# Fitting an antibody Fv to the helix ends and loops of an HPt domain

How do you grip a surface that offers mostly methyl groups, backbone and charge? That was the problem at this site on a bacterial HPt domain-containing protein. An alanine-rich helix end ran into a glycine-containing loop, beside a second loop and helix, with glutamates scattered around a few hydrophobic side chains.

Target sequence: MTIKECYEAMGADYQNVLNRFPNEAFIKKFVLKFLDDNSYANLKEAIAAGNVEEAFRAAHTLKGVCLNLGFDNLYKASSAITEIFRAGELAGAEEAFEEVEKQYNITVNAIKAM

Starting Fv: VH: QVQLQESGPGLVKPSETLSLTCTVSGFSMDRYSVHWVRQAPGKGLEWLGVILYSGNTHYNTPFTSRLTISVDTSKNQFSLKLSSVTAADTAVYYCARAYFGPFDHWGQGTLVTVSS VL: EIVLTQSPDFQSVTPKEKVTITCRASQSIGKQLHWYQQKPDQSPKLLIKHASTLESGIPSRFSGSGSGTDFTLTINSLEAEDAATYYCQQNYKQPFTFGQGTKLEIK

Nothing here was measured at the bench: the structures and the effects on binding were all computed predictions. A script chose the edits and applied them to the best design so far, which I call the template. Binder residues are marked VH or VL, and numbering is sequential along each chain rather than by an antibody scheme.

## CDR-H1, CDR-H3 and the helix end

In trial 1, here's what VH S33F did to the binder: it sharply lowered predicted affinity. The CDR-H1 serine had hydrogen-bonded to the backbone of target A48, and the variant could not be placed reliably on the target. Phenylalanine has no hydroxyl for that bond, and its ring was probably too large to sit so near the helix.

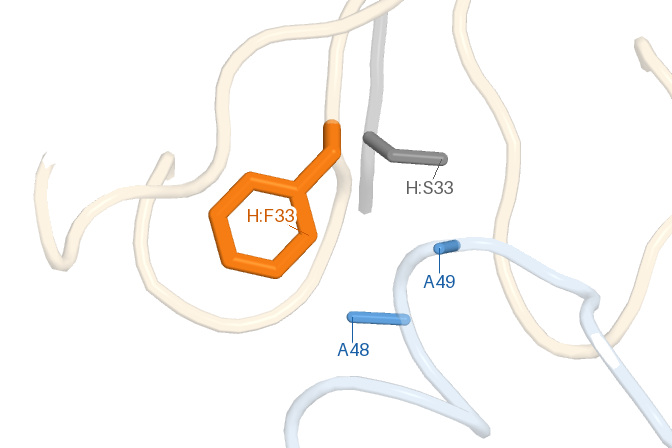
VH S33F beside target A48 and A49, with the old side chain gray, the new one orange and target residues blue. Dashes in these pictures mark polar contacts in a single prediction; a bond that most other predictions lack is treated as absent in the text.

Trial 2 combined VH F100N with VL F96Y, and predicted affinity stayed about level with the template's. In CDR-H3, VH F100 had lain against target I47, F85, A93, E94 and F97. Asparagine kept the backbone-to-backbone bond with target I47, touched I47, L90 and E94, and bonded to the L90 backbone. In CDR-L3, VL Y96 traded packing on target G50 and N51 for a bond to the A49 backbone. The new polar contacts may have offset the losses, which included the salt bridge from VL K31 to target E89.

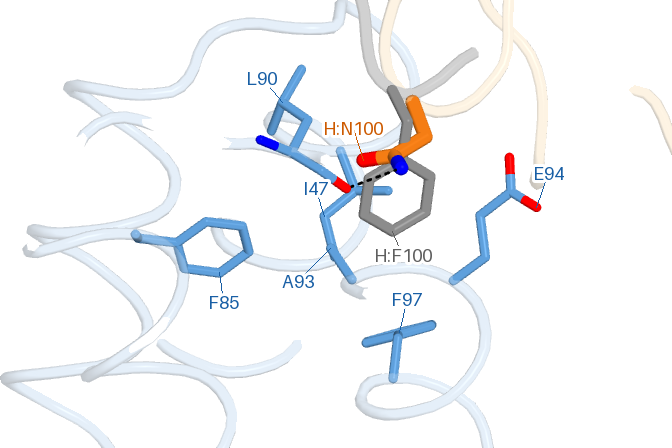
VH F100N among target I47, F85, L90, A93, E94 and F97.

The VH S33K/A98Q variant of trial 3 was predicted to lose a great deal of affinity. VH S33 had bonded to target A48, which VH A98 in CDR-H3 only grazed. No dependable binding arrangement emerged, so crowding by the longer side chains is only a plausible explanation.

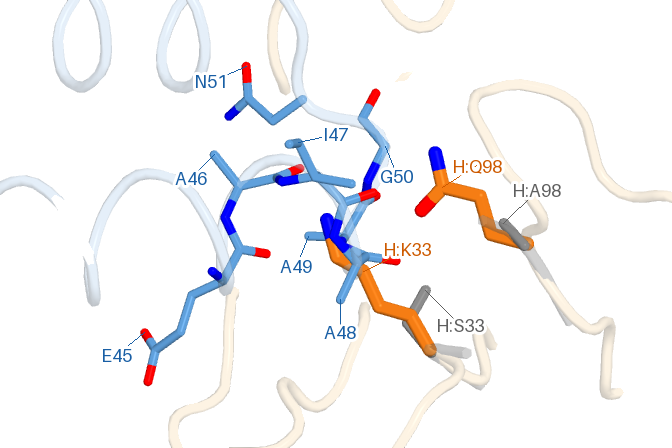
VH S33K/A98Q laid onto the template's pose, with target residues E45 through N51.

In trial 4, the binder with VH F100N and VL F96V was expected to bind about as avidly as the template. VH N100 again kept its backbone bond to target I47 while covering less surface. VL V96 made no lasting contact where the ring had met target G50 and N51, and VL N91 lost its backbone bond to target V52. The contacts don't explain why these losses cost so little.

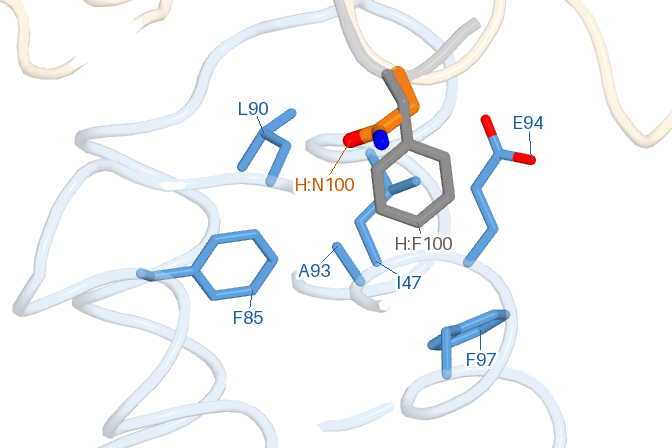
VH F100N with target I47, E94 and their neighbors F85, L90, A93 and F97.

## CDR-L3 and CDR-H2

Trial 5 made VL Y92E, which left predicted affinity essentially unchanged. The CDR-L3 tyrosine had rested on target V52 and E53, while glutamate kept only the backbone-to-backbone bond with E53. That bond needs no particular side chain, and the ring apparently added little.

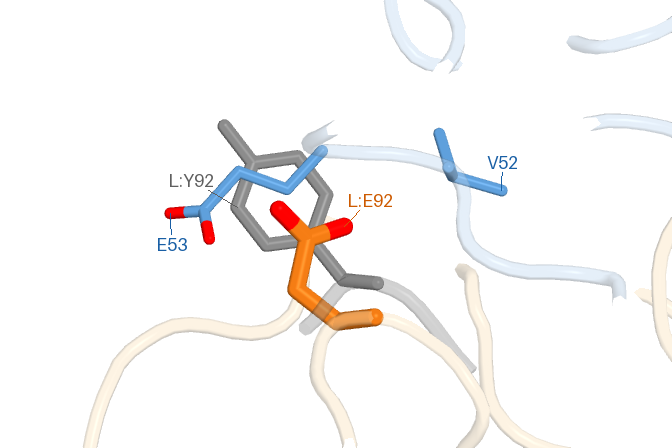
VL Y92E next to target V52 and E53.

With VH H35Y/L52N in trial 6, predicted affinity sank far below the template's. VH H35 in CDR-H1 had just brushed target A49, and VH L52 in CDR-H2 had covered target E45, A48 and A49. The variant gave no trustworthy complex. A polar amide may have suited the alanine methyl groups poorly, or the tyrosine may have been too bulky.

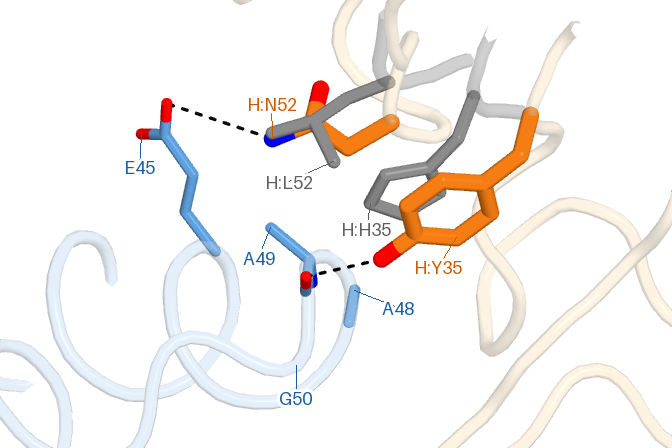
VH H35Y/L52N near target E45, A48, A49 and G50.

The trial 7 variant, VH H58Y/Y99K with VL Q94L/F96W, was predicted to lose affinity. VH Y99 in CDR-H3 had packed against target I47 and E94, whereas lysine only skimmed I47 and A48. VL L94 loosened the contact with target N51, VL W96 still met target G50 and N51, and VH position 58 had no stable contact either way. VH F100 also came away from target F85 and F97. Poorer packing could explain the drop, though no single edit can be blamed.

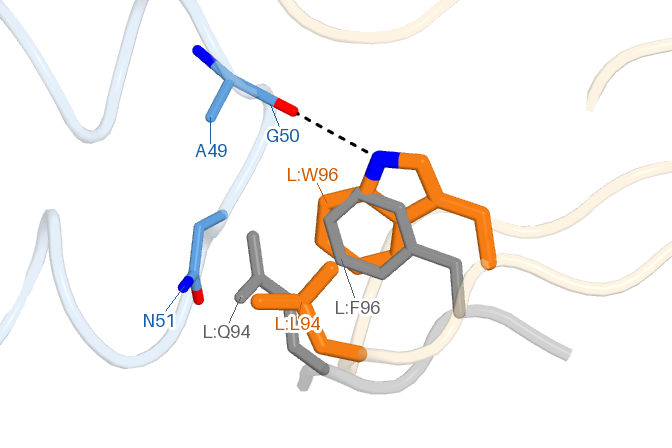
VL Q94L/F96W beside target A49, G50 and N51.

In trial 8, the binder with VH L52F/Y99F and VL Q32N/F96Y was expected to bind far less avidly than the template. The original residues had spanned the site, from target E45 and I47 to N51 and L90, and the variant found no convincing placement. A rigid ring at VH position 52 might have crowded the helix, but there were no new contacts to check that against. The starting design remained the template.

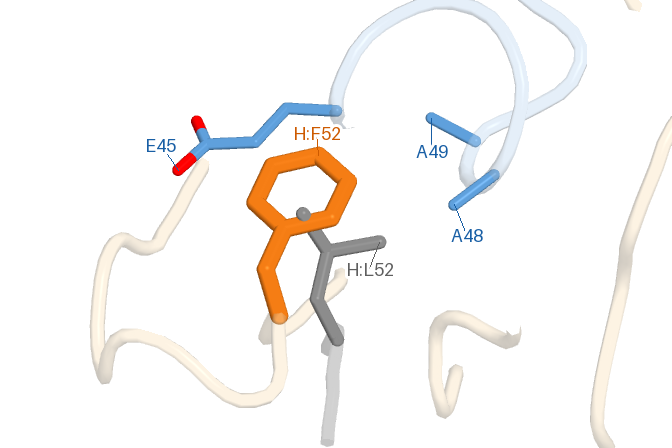
VH L52F facing target E45, A48 and A49.

## CDR-L1, CDR-L3 and the target's loops

Here's what VL Q32N did alone in trial 9: it raised predicted affinity. The CDR-L1 glutamine had touched target V52 and L90 and bonded to the G88 backbone, while asparagine kept only the V52 contact. The shorter amide may have fitted between the loops with less strain, but the contacts don't account for the gain. VL Q32N was carried forward.

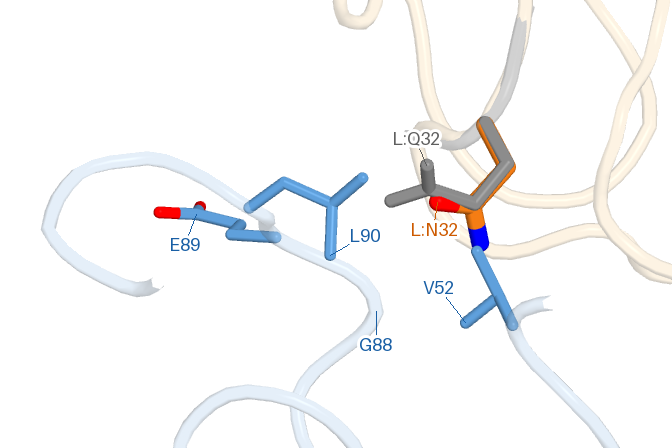
VL Q32N with target V52, G88, E89 and L90.

Trial 10 paired VH G101Y with VL F96Y, and computed affinity fell far below the new template's. VH Y101 pressed on target G50, which the CDR-H3 glycine had hardly reached. VL Y96 bonded to the backbone of target A49, G50 and N51, where phenylalanine had only packed, and CDR-H2 gained contacts too. However, VH F100 lost its backbone bond to target I47. Replacing the flexible glycine may have distorted CDR-H3 by more than the added contacts could repay.

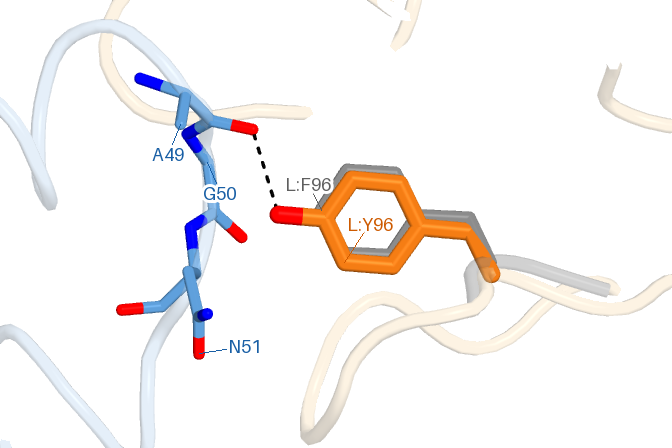
VL F96Y against target A49, G50 and N51.

## The VH loops along the helix

The VH S33R/Y99F variant of trial 11 was predicted to lose much of its affinity. Arginine gave up the serine's bond to target A48 and scarcely touched that residue. VH F99 kept the tyrosine's contacts and added target F97, but the backbone bond from VH F100 to target I47 disappeared again. I suspect the long arginine disturbed how the VH loops sat on the helix.

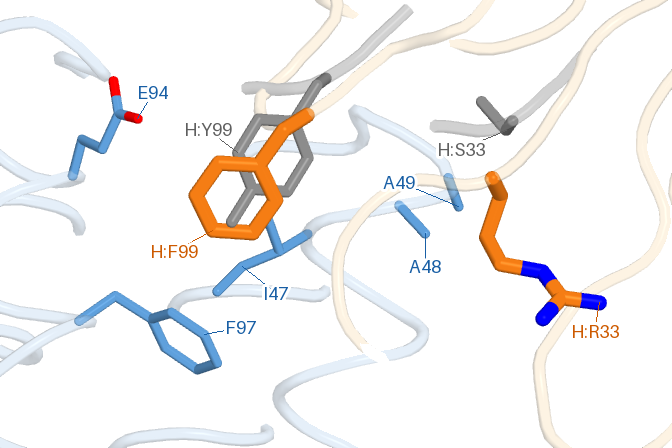
VH S33R/Y99F with target I47, A48, A49, E94 and F97.

In trial 12, the binder with VH H35M/L52V was expected to bind more avidly than the template. Methionine brushed target A49 as histidine had, and valine kept leucine's contacts with target E45, A48 and A49. The difference appeared next door, where VH Y53 settled against target K44 and E45 and bonded to the E45 backbone. The smaller, still nonpolar valine may have let CDR-H2 move closer, although methionine could also have contributed. Both edits entered the template.

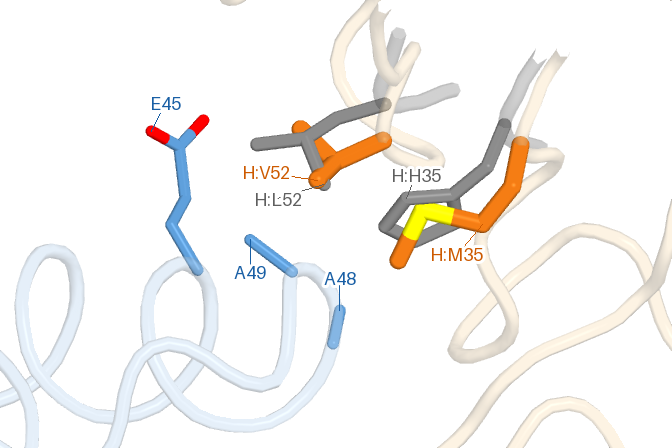
VH H35M/L52V alongside target E45, A48 and A49.

Trial 13 made VH S54T, which kept predicted affinity about where it was. The CDR-H2 serine had hydrogen-bonded to target E45, and threonine, with its extra methyl, packed against it instead. VH R31 also came near the similarly charged target K44. The exchange looked roughly even, and the template kept its serine.

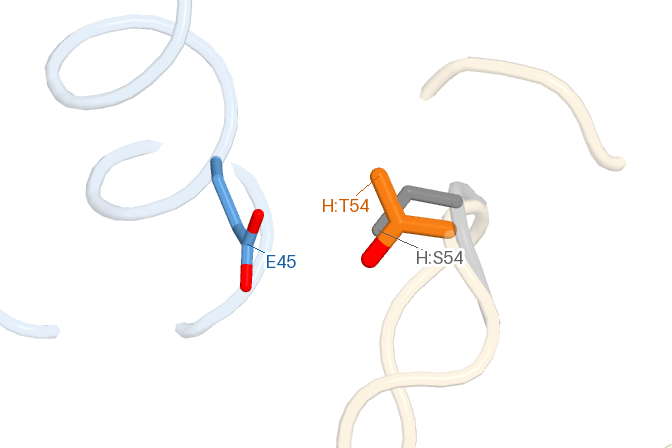
VH S54T beside target E45.

For VH S33W/F100L in trial 14, modelled affinity dropped far below the template's. Tryptophan leaned on target A48 without the serine's hydrogen bond. Leucine still touched target I47 and F85, but lost A93, E94, F97 and the I47 backbone bond. VH R31 moved its salt bridge from target E101 to E94, and VH Y53 lost its bond to target E45. Together, these changes suggested that VH had shifted on the target.

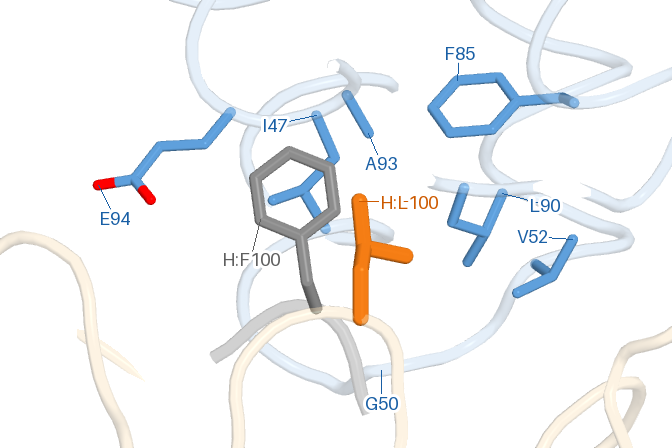
VH F100L among target I47, F85, L90, A93 and E94.

The VH Y53N variant of trial 15 was predicted to lose affinity. The tyrosine had stretched across target K44, E45 and A48 and bonded to the E45 backbone, whereas asparagine held no persistent contact. A new bond from VH H58 to target E45 evidently did not compensate. The ring's reach and broad face probably suited this stretch of helix better than a short amide.

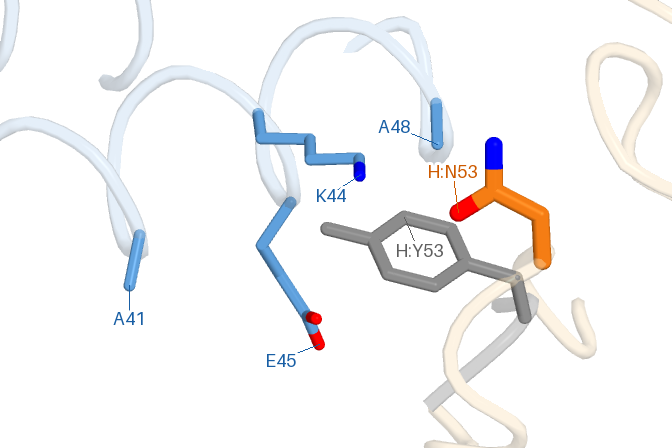
VH Y53N with target A41, K44, E45 and A48.

## The VL contacts and the VH residues behind the interface

In trial 16, the binder with VH V34I and VL G30S was expected to bind more avidly than the template. In CDR-L1, serine lay against target G88, where glycine had made no stable contact. VH position 34 in CDR-H1 did not engage the target before or after. The gain could have come from the added contact, a less flexible CDR-L1 or better packing within VH. Both edits were kept.

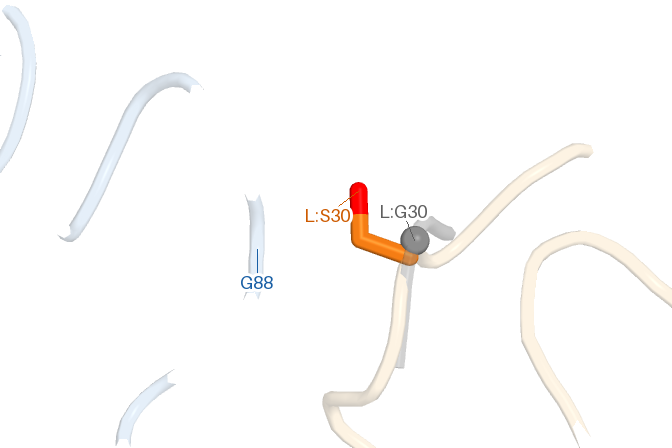
VL G30S next to target G88.

Here's what VL F96Y did by itself in trial 17: it left predicted affinity about the same. Phenylalanine had packed on target A49 and G50. Tyrosine extended that packing to target N51 and bonded to the backbone of A49, G50 and N51, while VH V52 lost touch with target E45. Burying a hydroxyl costs its bonds to water, which may have cancelled the benefit. The template did not change.

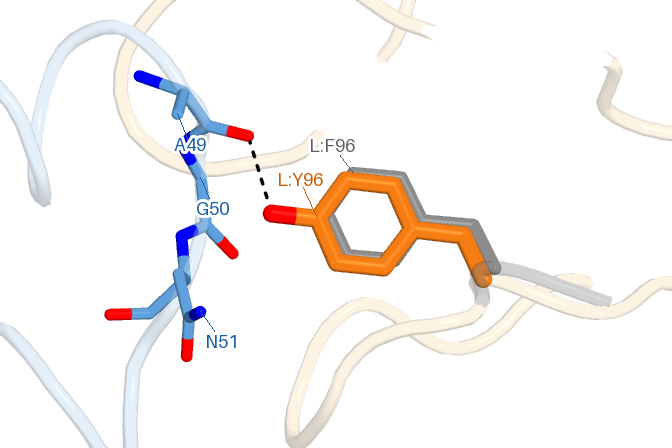
VL F96Y at target A49, G50 and N51.

Trial 18 joined VH S54T/F103L with VL Y92Q/F96Y, and predicted affinity rose above the template's. VH T54 kept the serine's bond to target E45 and packed against it as well. VL Y96 exchanged packing for bonds to the backbone of target A49 and G50. VL Q92 lost the tyrosine's packing on target V52 and its E53 backbone bond, only grazing V52 and G88. VH L103 in CDR-H3, like the phenylalanine before it, made no regular target contact.

Elsewhere, VL H50 gained target A91, VH R31 neared target K44, and VH V52, Y99 and F100 each shed some packing. Since VH S54T and VL F96Y had each been neutral alone, the gain may have come from the other edits or from the combination, and the contacts don't settle which. All four edits were kept.

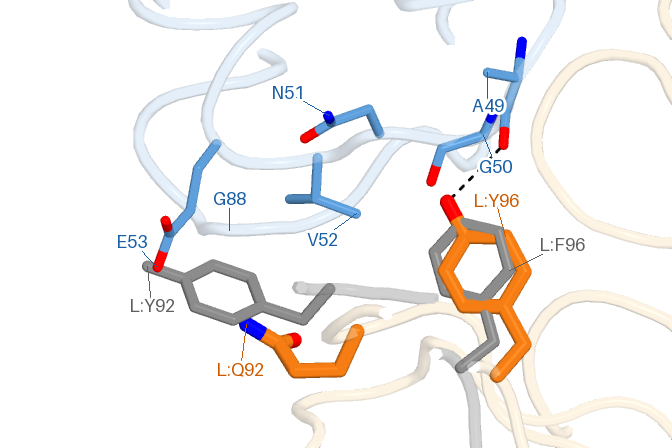
VL Y92Q/F96Y with target A49, G50, N51, V52, E53 and G88.

## The whole interface

The trial 18 design was the best overall, carrying VH V34I/H35M/L52V/S54T/F103L and VL G30S/Q32N/Y92Q/F96Y. It was predicted to bind far better than the starting Fv, and its interface was modelled with confidence.

Final Fv: VH: QVQLQESGPGLVKPSETLSLTCTVSGFSMDRYSIMWVRQAPGKGLEWLGVIVYTGNTHYNTPFTSRLTISVDTSKNQFSLKLSSVTAADTAVYYCARAYFGPLDHWGQGTLVTVSS VL: EIVLTQSPDFQSVTPKEKVTITCRASQSISKNLHWYQQKPDQSPKLLIKHASTLESGIPSRFSGSGSGTDFTLTINSLEAEDAATYYCQQNQKQPYTFGQGTKLEIK

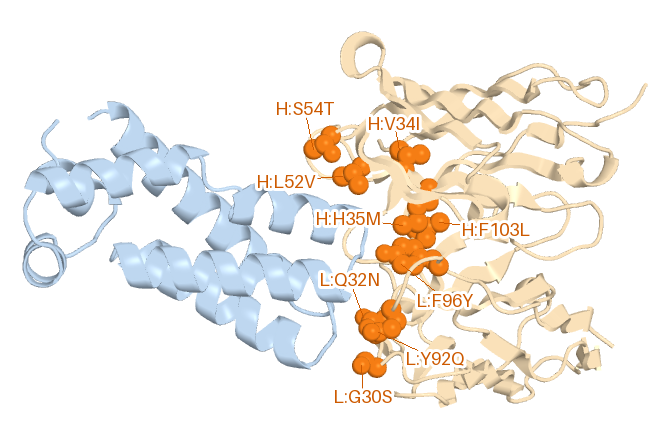
The final complex, with the target pale blue, the binder pale orange and side chains that differ from the start as orange spheres.

Along the target's helix, the predictions favored compact residues beside one broad ring. That meant serine at VH 33 to bond with the target A48 backbone, a small aliphatic residue at VH 52 (tested with methionine at VH 35), and tyrosine at VH 53 across target K44, E45 and A48. A small hydroxyl side chain at VH 54 joined VH N56 in bonding to target E45, and VH R31 paired with target E101. At VH 100, the backbone bond to target I47 seemed to matter more than the ring: the asparagine variants kept it and held level, while variants seen to lose it fared far worse.

Against the target's loops, the predictions favored short polar side chains: asparagine at VL 32, which bonded to the target G88 backbone in the final complex, and serine at VL 30, tested with isoleucine at VH 34. VL N91 and VL Y96 bonded to the backbone around target G50, although VL 96 tolerated other side chains, as did VL 92.

The predictions argued against long or bulky residues at VH 33 and against replacing VH Y53 with a short amide. Less certainly, because those edits came in combinations, they also disfavored asparagine or phenylalanine at VH 52, lysine at VH 99 and tyrosine in place of VH G101. Extra contacts did not improve predicted binding when they came at the expense of the bonds to the backbone of target I47 and A48.